# Engineering a minibinder against a Rhodospirillales transcriptional regulator

Target, a transcriptional regulator from Rhodospirillales (possibly a single domain of it): MTDQTSTEFVPIKEYQALAEMVEDLRDIIAAKDAKSGHALPAEFARRIFMEIDHPVTVWRDYRGMTQRALSEKSGVASGYLSEIESGKKKGSLDVWRKLAKALDTSIDALVN

Starting minibinder, 79 residues: SWELLFVPLNAKKSRILLKESKYAKRQAKKKGLDTEEVFDVVFGKMIEILAEAPDSAPKEEIEEKISKMIDEYLEEALQ

Predicted complex (target, then binder):
Amino acid sequence: MTDQTSTEFVPIKEYQALAEMVEDLRDIIAAKDAKSGHALPAEFARRIFMEIDHPVTVWRDYRGMTQRALSEKSGVASGYLSEIESGKKKGSLDVWRKLAKALDTSIDALVN
Amino acid sequence: SWELLFVPLNAKKSRILLKESKYAKRQAKKKGLDTEEVFDVVFGKMIEILAEAPDSAPKEEIEEKISKMIDEYLEEALQ
């Protein structure tokens, strides 16, 4: 007759419930960060930091906006927006505030 | 695979990512390595370090940890 008690083992059902709770908490945190407008999925962020695309281009793509839609929402003229996204113009602080508001993010996320 | 992760882009983390991304690309070029290949490896590791860092951690402490990781990877890649 063996009497084995071990504080290292948790019953399988309790372990599964704990593991599910941890995954649920991770999902909640990820959703909160995404909704804050201060986080991007890594594949989008890569485009910014590899300098493949302008941050404004990446953020509007992530938000599901065309350049025209962003122009209409931000009040920034579409031709000016096109020149910002191509790197031909730097934009003023006021323009960056309008773009950040329209994209539901911060100026810091948009400026390289 | 890091493509499913979310990257926080507040002012502190954006500046760290910008600085360390430029460092990684510059060092890869200096050492004759493929900059895109080096970047894809280290970018995932940078995301992990940023995700694990406490909100209170000093910017310089995080930058030093990332720079060390980049240096170690580059040394291994040159073997």

The site on the target includes a short strand, Ala39 to Pro41, and the following helix, which presents Ala42, Ala45, Arg46, Phe49 and Met50. The binder pairs a strand of its own with the target's, sets two helices against the helical surface, and reaches target Asp108 and Asn112 with helix 1.

All structures and binding effects described here are computed predictions, not measurements. Each design is compared with the baseline, the best design up to that point, which is initially the starting sequence.

## The N-terminal loop and the helical face

If L5Y is introduced into the binder, predicted binding stays about the same. Binder Leu5 lies in the loop before the strand and forms a backbone-to-backbone hydrogen bond with target Ala42. Tyrosine keeps this bond, as expected for a contact that does not involve the side chain. The baseline is unchanged.

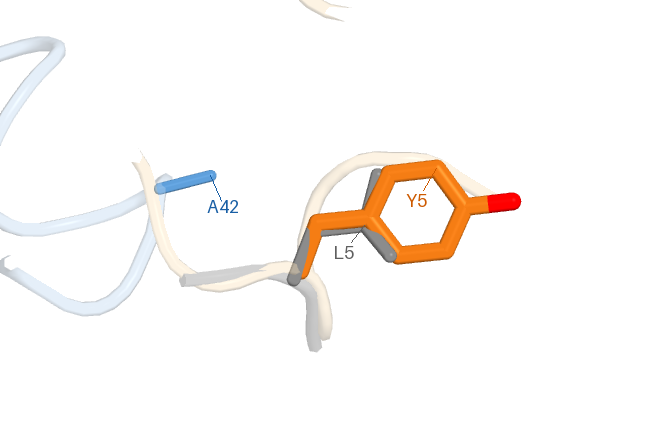
L5Y beside target Ala42, with the old side chain in gray, the new one in orange and target residues in blue. Each close-up shows one of several predicted models, with close polar atoms joined by dashes; the text counts only contacts that most of the models share.

The A11I + E36Y variant's predicted grip on the target is looser than before. In binder helix 1, Ile11 rests against target Asp108 as alanine did. In helix 2, Tyr36 still touches target Met50 but cannot replace the salt bridge from Glu36 to target Arg46. Binder Phe6 also loses contact with target Ala39. The missing charge pair is a plausible cause, though the mutations are not separated here. Neither is kept.

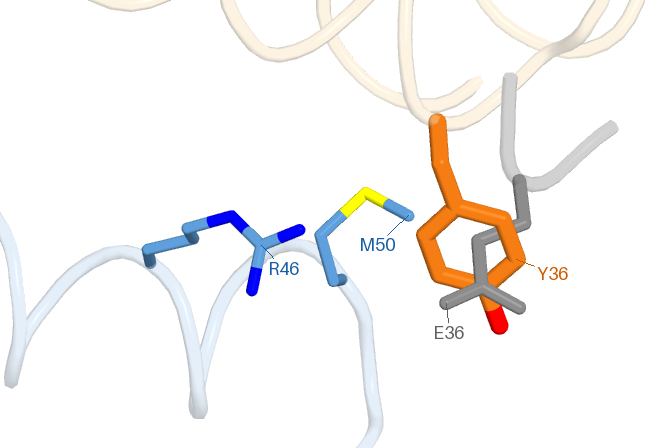
E36Y with target Arg46 and Met50.

Incorporating F43I is predicted to reduce affinity sharply. Binder Phe43, in helix 2, lies against target Ala45, Arg46 and Phe49, whereas the isoleucine variant cannot be placed on the target with confidence. A shorter, branched side chain probably fails to cover the surface that the flat ring covers. Phe43 stays.

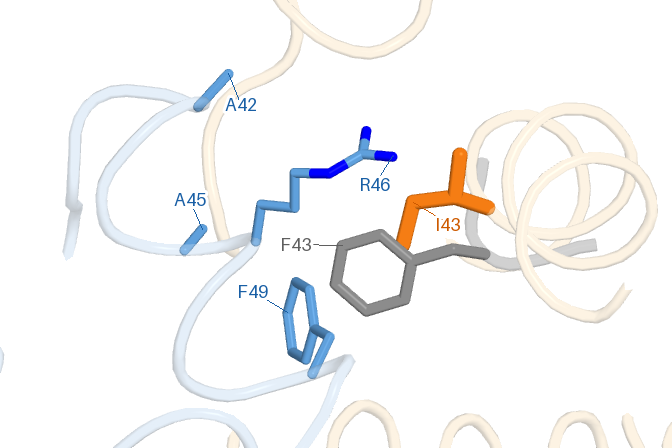
F43I among target Ala42, Ala45, Arg46 and Phe49.

For this binder, K25V greatly hinders predicted binding. From helix 1, binder Lys25 donates a hydrogen bond to the backbone of target Phe49 and forms a salt bridge with target Glu51. Valine has neither the reach nor the charge for these interactions, which may be why no reliable complex emerges. The mutation is discarded.

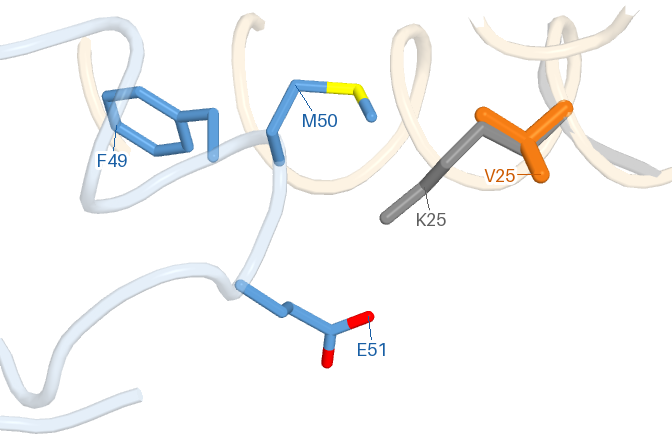
K25V, superimposed on the baseline pose, near target Phe49, Met50 and Glu51.

Where S21L is made, the binder's predicted affinity falls steeply. Binder Ser21, also in helix 1, only grazes target Phe49. Leucine might seem a natural partner for that ring, yet the variant has no dependable binding mode. The sparse original contact does not explain this, although there may simply be too little room. Serine is retained.

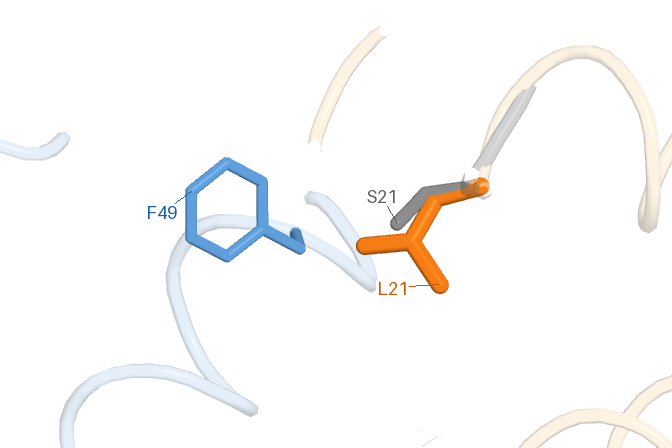
S21L, superimposed on the baseline pose, beside target Phe49.

## The strand and the surface around target Arg46

If V7F + F43Y is introduced, binding is predicted to weaken. Val7, in the binder's strand, makes a backbone hydrogen bond with target Leu40 and nestles against target Ala42 and Ala45. Phe7 loses all this and merely brushes target Ala39. Binder Tyr43 now hydrogen-bonds to the Leu40 backbone and covers the two alanines, leaving Arg46 and Phe49.

The whole binder shifts. Its Leu17 gains target Ala39 and its Leu18 gains target Asp108 and Ala109, but Leu5 loses its backbone bond and Phe6 loses target Ala34 and Ala39. The new contacts apparently do not make up for the disrupted strand pairing, and the baseline stands.

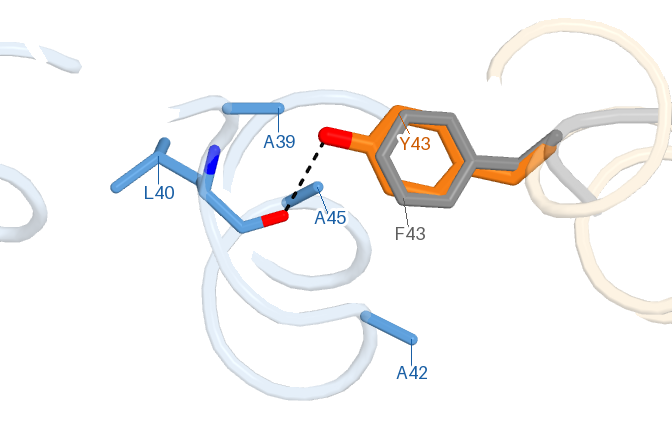
F43Y near target Ala39, Leu40, Ala42 and Ala45, with the old binder superimposed on the new pose.

The F39K + F43Q variant's modelled grip is far looser than before, and its position on the target is uncertain. In helix 2, binder Phe39 packs against target Phe49 and Met50, alongside the patch covered by Phe43. Replacing both rings with polar side chains probably strips this surface of its hydrophobic partners, though the share due to each is unknown. Both phenylalanines remain.

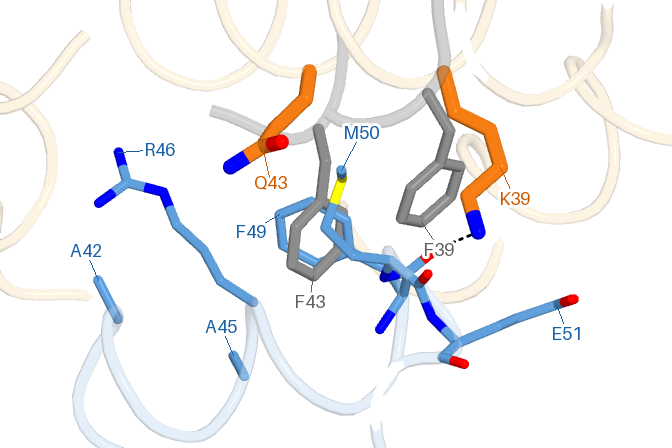
F39K + F43Q facing target Ala42, Ala45, Arg46, Phe49, Met50 and Glu51.

Incorporating E3Y is not expected to alter affinity appreciably. Binder Glu3, in the N-terminal loop, sits near the like charge of target Glu43. Tyrosine removes that pairing but makes only glancing contact with target Ala42, Glu43 and Arg46, while binder Lys25 gains a hydrogen bond to the target Met50 backbone. Any repulsion at this loop seems to cost little, and Glu3 stays.

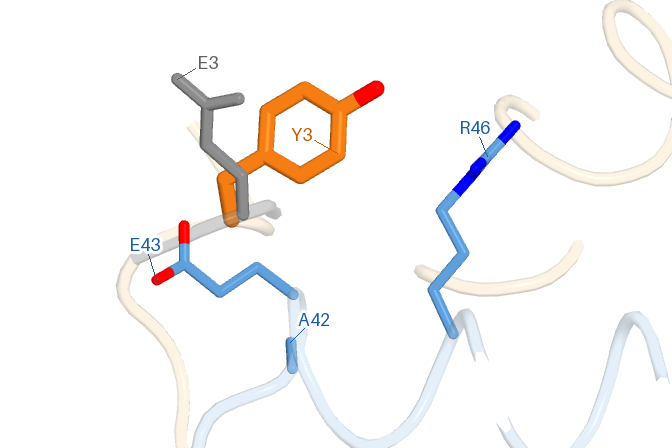
E3Y near target Ala42, Glu43 and Arg46.

For this binder, P8S + E36D hinders predicted binding. In the binder's strand, serine skims target His38 and Ala39 just as proline did. Asp36 keeps the negative charge and the contact with target Met50, but the salt bridge to target Arg46 disappears, presumably because aspartate is a methylene shorter. Binder Phe6 also loses target Ala34. Removing the proline may contribute by loosening the backbone. Neither mutation is adopted.

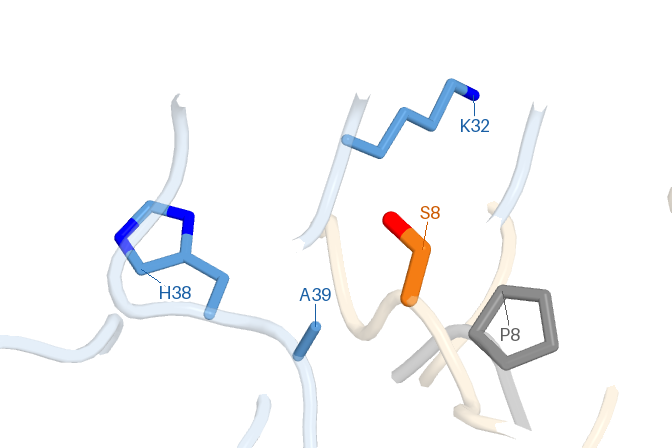
P8S near target Lys32, His38 and Ala39.

Where L17Q + F39V is made, predicted affinity drops heavily and no convincing pose is found. Binder Leu17 in helix 1 and Phe39 in helix 2 both press on target Phe49, and Phe39 also meets Met50. Making one polar and the other smaller likely opens the hydrophobic enclosure around the target's ring. The pair is rejected.

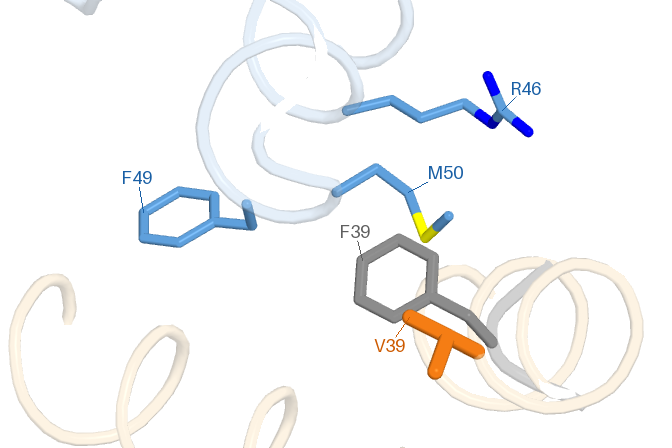
F39V, superimposed on the baseline pose, with target Arg46, Phe49 and Met50.

If K25F + D40W is introduced, binding is expected to weaken severely, and the complex cannot be modelled reliably. Binder Lys25 pairs with target Glu51 and the Phe49 backbone, while Asp40 in helix 2 forms a salt bridge with target Arg46. Uncharged rings preserve neither charge pair. The result agrees with K25V but says little about Asp40 alone, and the baseline holds.

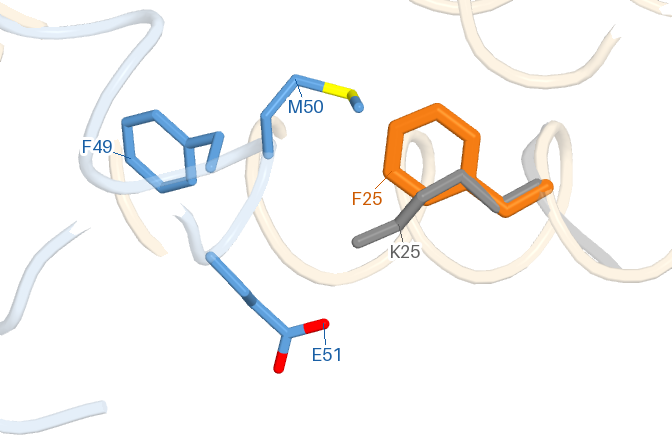
K25F, superimposed on the baseline pose, near target Phe49, Met50 and Glu51.

## Helix 1 and the strand beside it

The L4G + L18K variant's predicted grip is tighter than before. Binder position 4, in the loop, has no persistent target contact as either leucine or glycine. In helix 1, Leu18 packs against target Phe49 and Asn112. Lys18 keeps Asn112 and trades the ring contact for a hydrogen bond to the backbone of target Val111, while binder Phe43 moves from target Phe49 toward Ala42.

A long chain with a charged tip plausibly suits the polar surroundings at the target's C-terminus, although glycine may also help by freeing the loop. Both mutations enter the baseline.

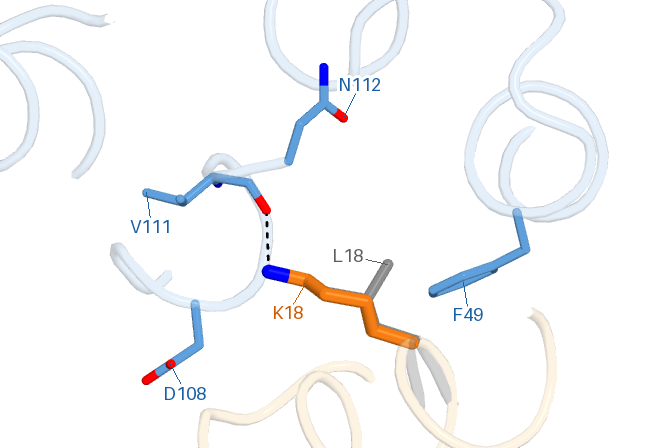
L18K with target Phe49, Asp108, Val111 and Asn112, the old binder superimposed on the new pose.

Incorporating P8L + K18P is predicted to reduce affinity drastically, leaving no trustworthy pose. Binder Pro8 has only marginal contact with target His38, whereas Lys18 engages target Val111 and Asn112. Proline cannot reproduce the lysine's hydrogen bond and, lacking a backbone NH, is likely to distort helix 1. An effect of P8L cannot be excluded. Neither is carried forward.

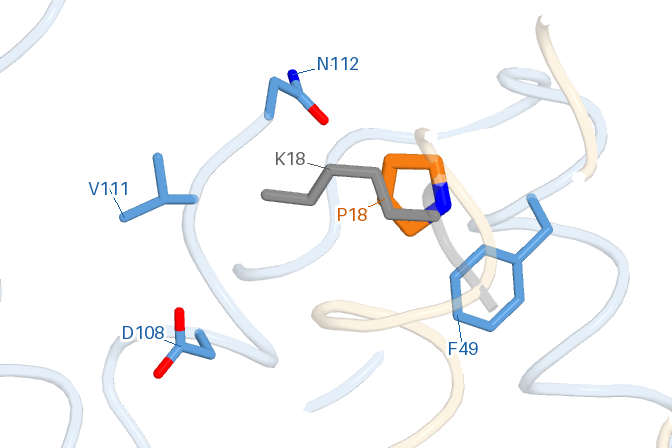
K18P, superimposed on the baseline pose, near target Phe49, Asp108, Val111 and Asn112.

For this binder, V7Y + D40Q strongly hinders predicted binding, and the variant has no well-defined placement. Tyrosine puts a large ring where binder Val7 fits against target Ala42 and Ala45 and pairs with Leu40. Glutamine removes the charge that binder Asp40 offers to target Arg46. Crowding, the lost salt bridge or both could be responsible, and the baseline is kept.

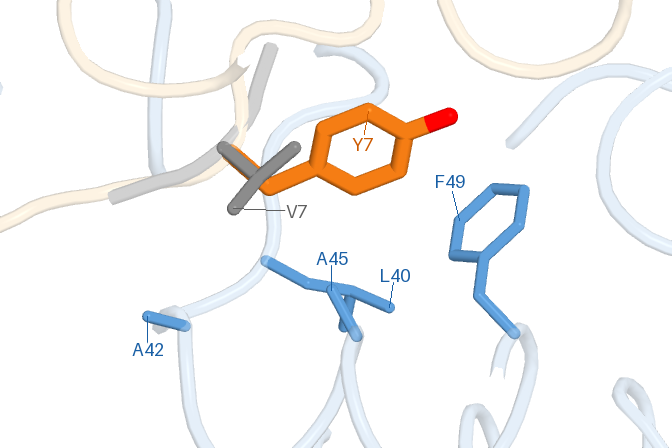
V7Y among target Leu40, Ala42, Ala45 and Phe49.

Where V7M + L9W is made, predicted affinity declines greatly. Binder Met7 keeps the backbone bond to target Leu40 but loses the packing against Ala42 and Ala45. Just past the strand, binder Trp9 retains leucine's backbone bond to target His38 and its contacts with Leu40 and Phe49, and adds Ile48, Trp59 and Ala109.

Elsewhere, binder Ser14 gains a hydrogen bond to target Asp108, Lys18 and Phe43 regain target Phe49, and Glu36 loses its packing against target Arg46. The added contacts do not explain so large a decline, which may reflect a poor fit at position 7 or strain from the bulky indole. The pair is dropped.

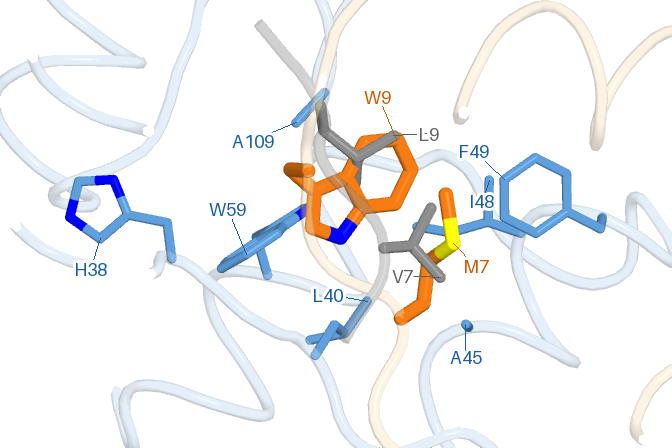
V7M + L9W with target His38, Leu40, Ala45, Ile48, Phe49, Trp59 and Ala109.

If L9M is introduced, binding to the target is predicted to improve. Binder Met9 preserves the backbone bond to target His38 and the packing against Leu40 and Phe49, and it reaches Ala39 and Trp59, which leucine does not in the baseline. Binder Lys18 also settles against target Phe49. An unbranched, flexible side chain can probably follow this hydrophobic recess without crowding it. L9M joins L4G and L18K in the baseline.

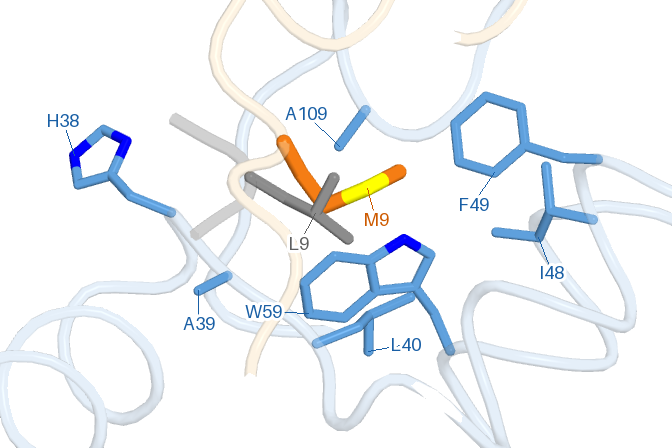
L9M with target His38, Ala39, Leu40, Ile48, Phe49, Trp59 and Ala109.

## The margins of the interface

The L5K + F6E variant's predicted grip is about as tight as before. Binder Lys5 keeps the backbone bond to target Ala42. In the strand, Phe6 covers target Ala30, Ala34, Ala39, Leu40 and Pro41, while glutamate only brushes the last three.

Binder Ser14 and Arg15 gain contact with target Asp108, and Lys18 exchanges target Phe49 for the Val111 backbone, while binder Lys25 loses its packing against target Met50. The gains may offset the missing ring, or Phe6 may contribute less than its broad footprint suggests. The baseline does not change.

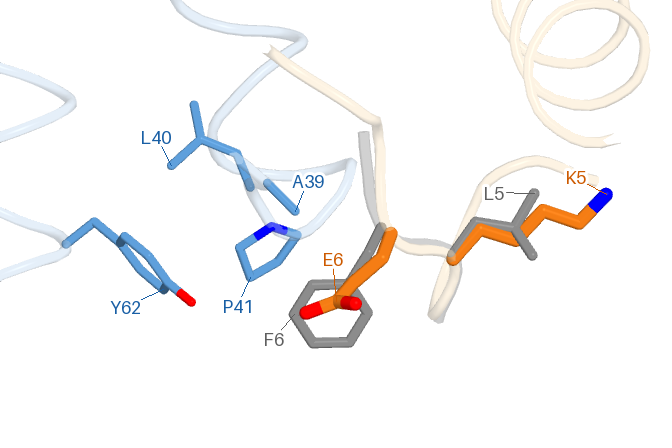
L5K + F6E near target Ala39, Leu40, Pro41 and Tyr62, with the old binder superimposed on the new pose.

Incorporating N10T leaves computed affinity essentially unaltered. In the loop before helix 1, binder Asn10 and its replacement both make slight contact with target His38. Binder Ser14 and Arg15 pick up target Asp108, and at target Phe49 binder Ser21 gains a contact as Lys18 loses one. These small rearrangements appear to have little net effect, and Asn10 stays.

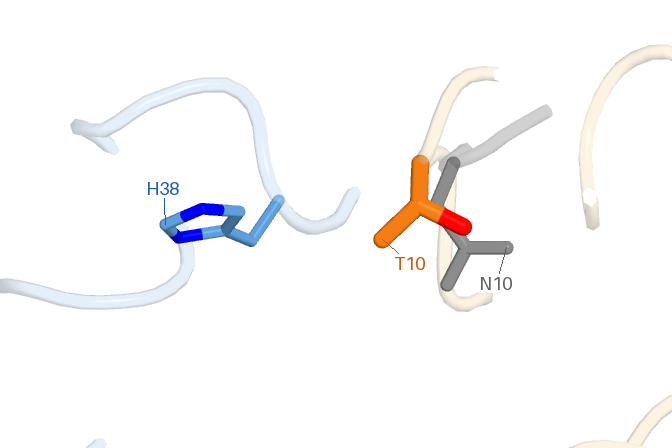
N10T beside target His38.

For this binder, E36F hinders predicted binding. Binder Glu36 packs against target Arg46 and Met50 and forms a salt bridge with the arginine. Phenylalanine keeps Met50 and gains target Ile52 but gives up Arg46, while binder Lys18 again swaps target Phe49 for the Val111 backbone. This single mutation supports the inference from the designs containing E36Y and E36D that the salt bridge matters. Glu36 is retained.

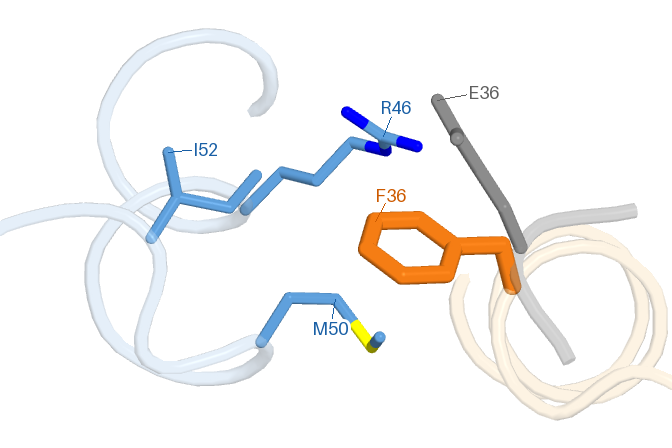
E36F with target Arg46, Met50 and Ile52.

## What the target asks of a binder

The best design carries L4G + L9M + L18K and is predicted to bind far better than the starting sequence, with a confidently modelled interface.

Its sequence is: SWEGLFVPMNAKKSRILKKESKYAKRQAKKKGLDTEEVFDVVFGKMIEILAEAPDSAPKEEIEEKISKMIDEYLEEALQ

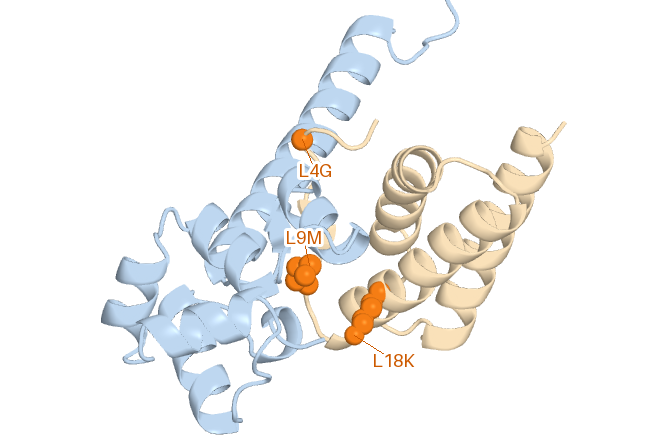
The final complex, with the target in pale blue, the binder in pale orange and the side chains of L4G, L9M and L18K as orange spheres.

The predictions favor backbone pairing from binder positions 5, 7 and 9 to target Ala42, Leu40 and His38. Position 7 appears to suit compact valine, although its larger replacements all come with a second mutation. Position 9 favors flexible methionine reaching toward target Trp59. Across target Ala42 to Met50, the models favor phenylalanine at binder position 43 and, on evidence from paired mutations, Leu17 and Phe39 around target Phe49.

Around this hydrophobic center, the predictions favor charges with enough reach: binder Glu36 and probably Asp40 for target Arg46, and binder Lys25 for target Glu51 and the Phe49 backbone. Binder Lys18 near the target's C-terminus and Gly4 in the loop are favored as a pair. In the final model, Gly4 hydrogen-bonds through its backbone to target Glu43, and binder Arg15 forms a salt bridge with target Asp108. Binder positions 3, 5, 6 and 10 tolerate the substitutions tried.

The predictions argue against replacing salt bridges with hydrophobic contacts, removing the helix 2 rings, putting leucine in place of binder Ser21, crowding the strand, or placing proline within helix 1.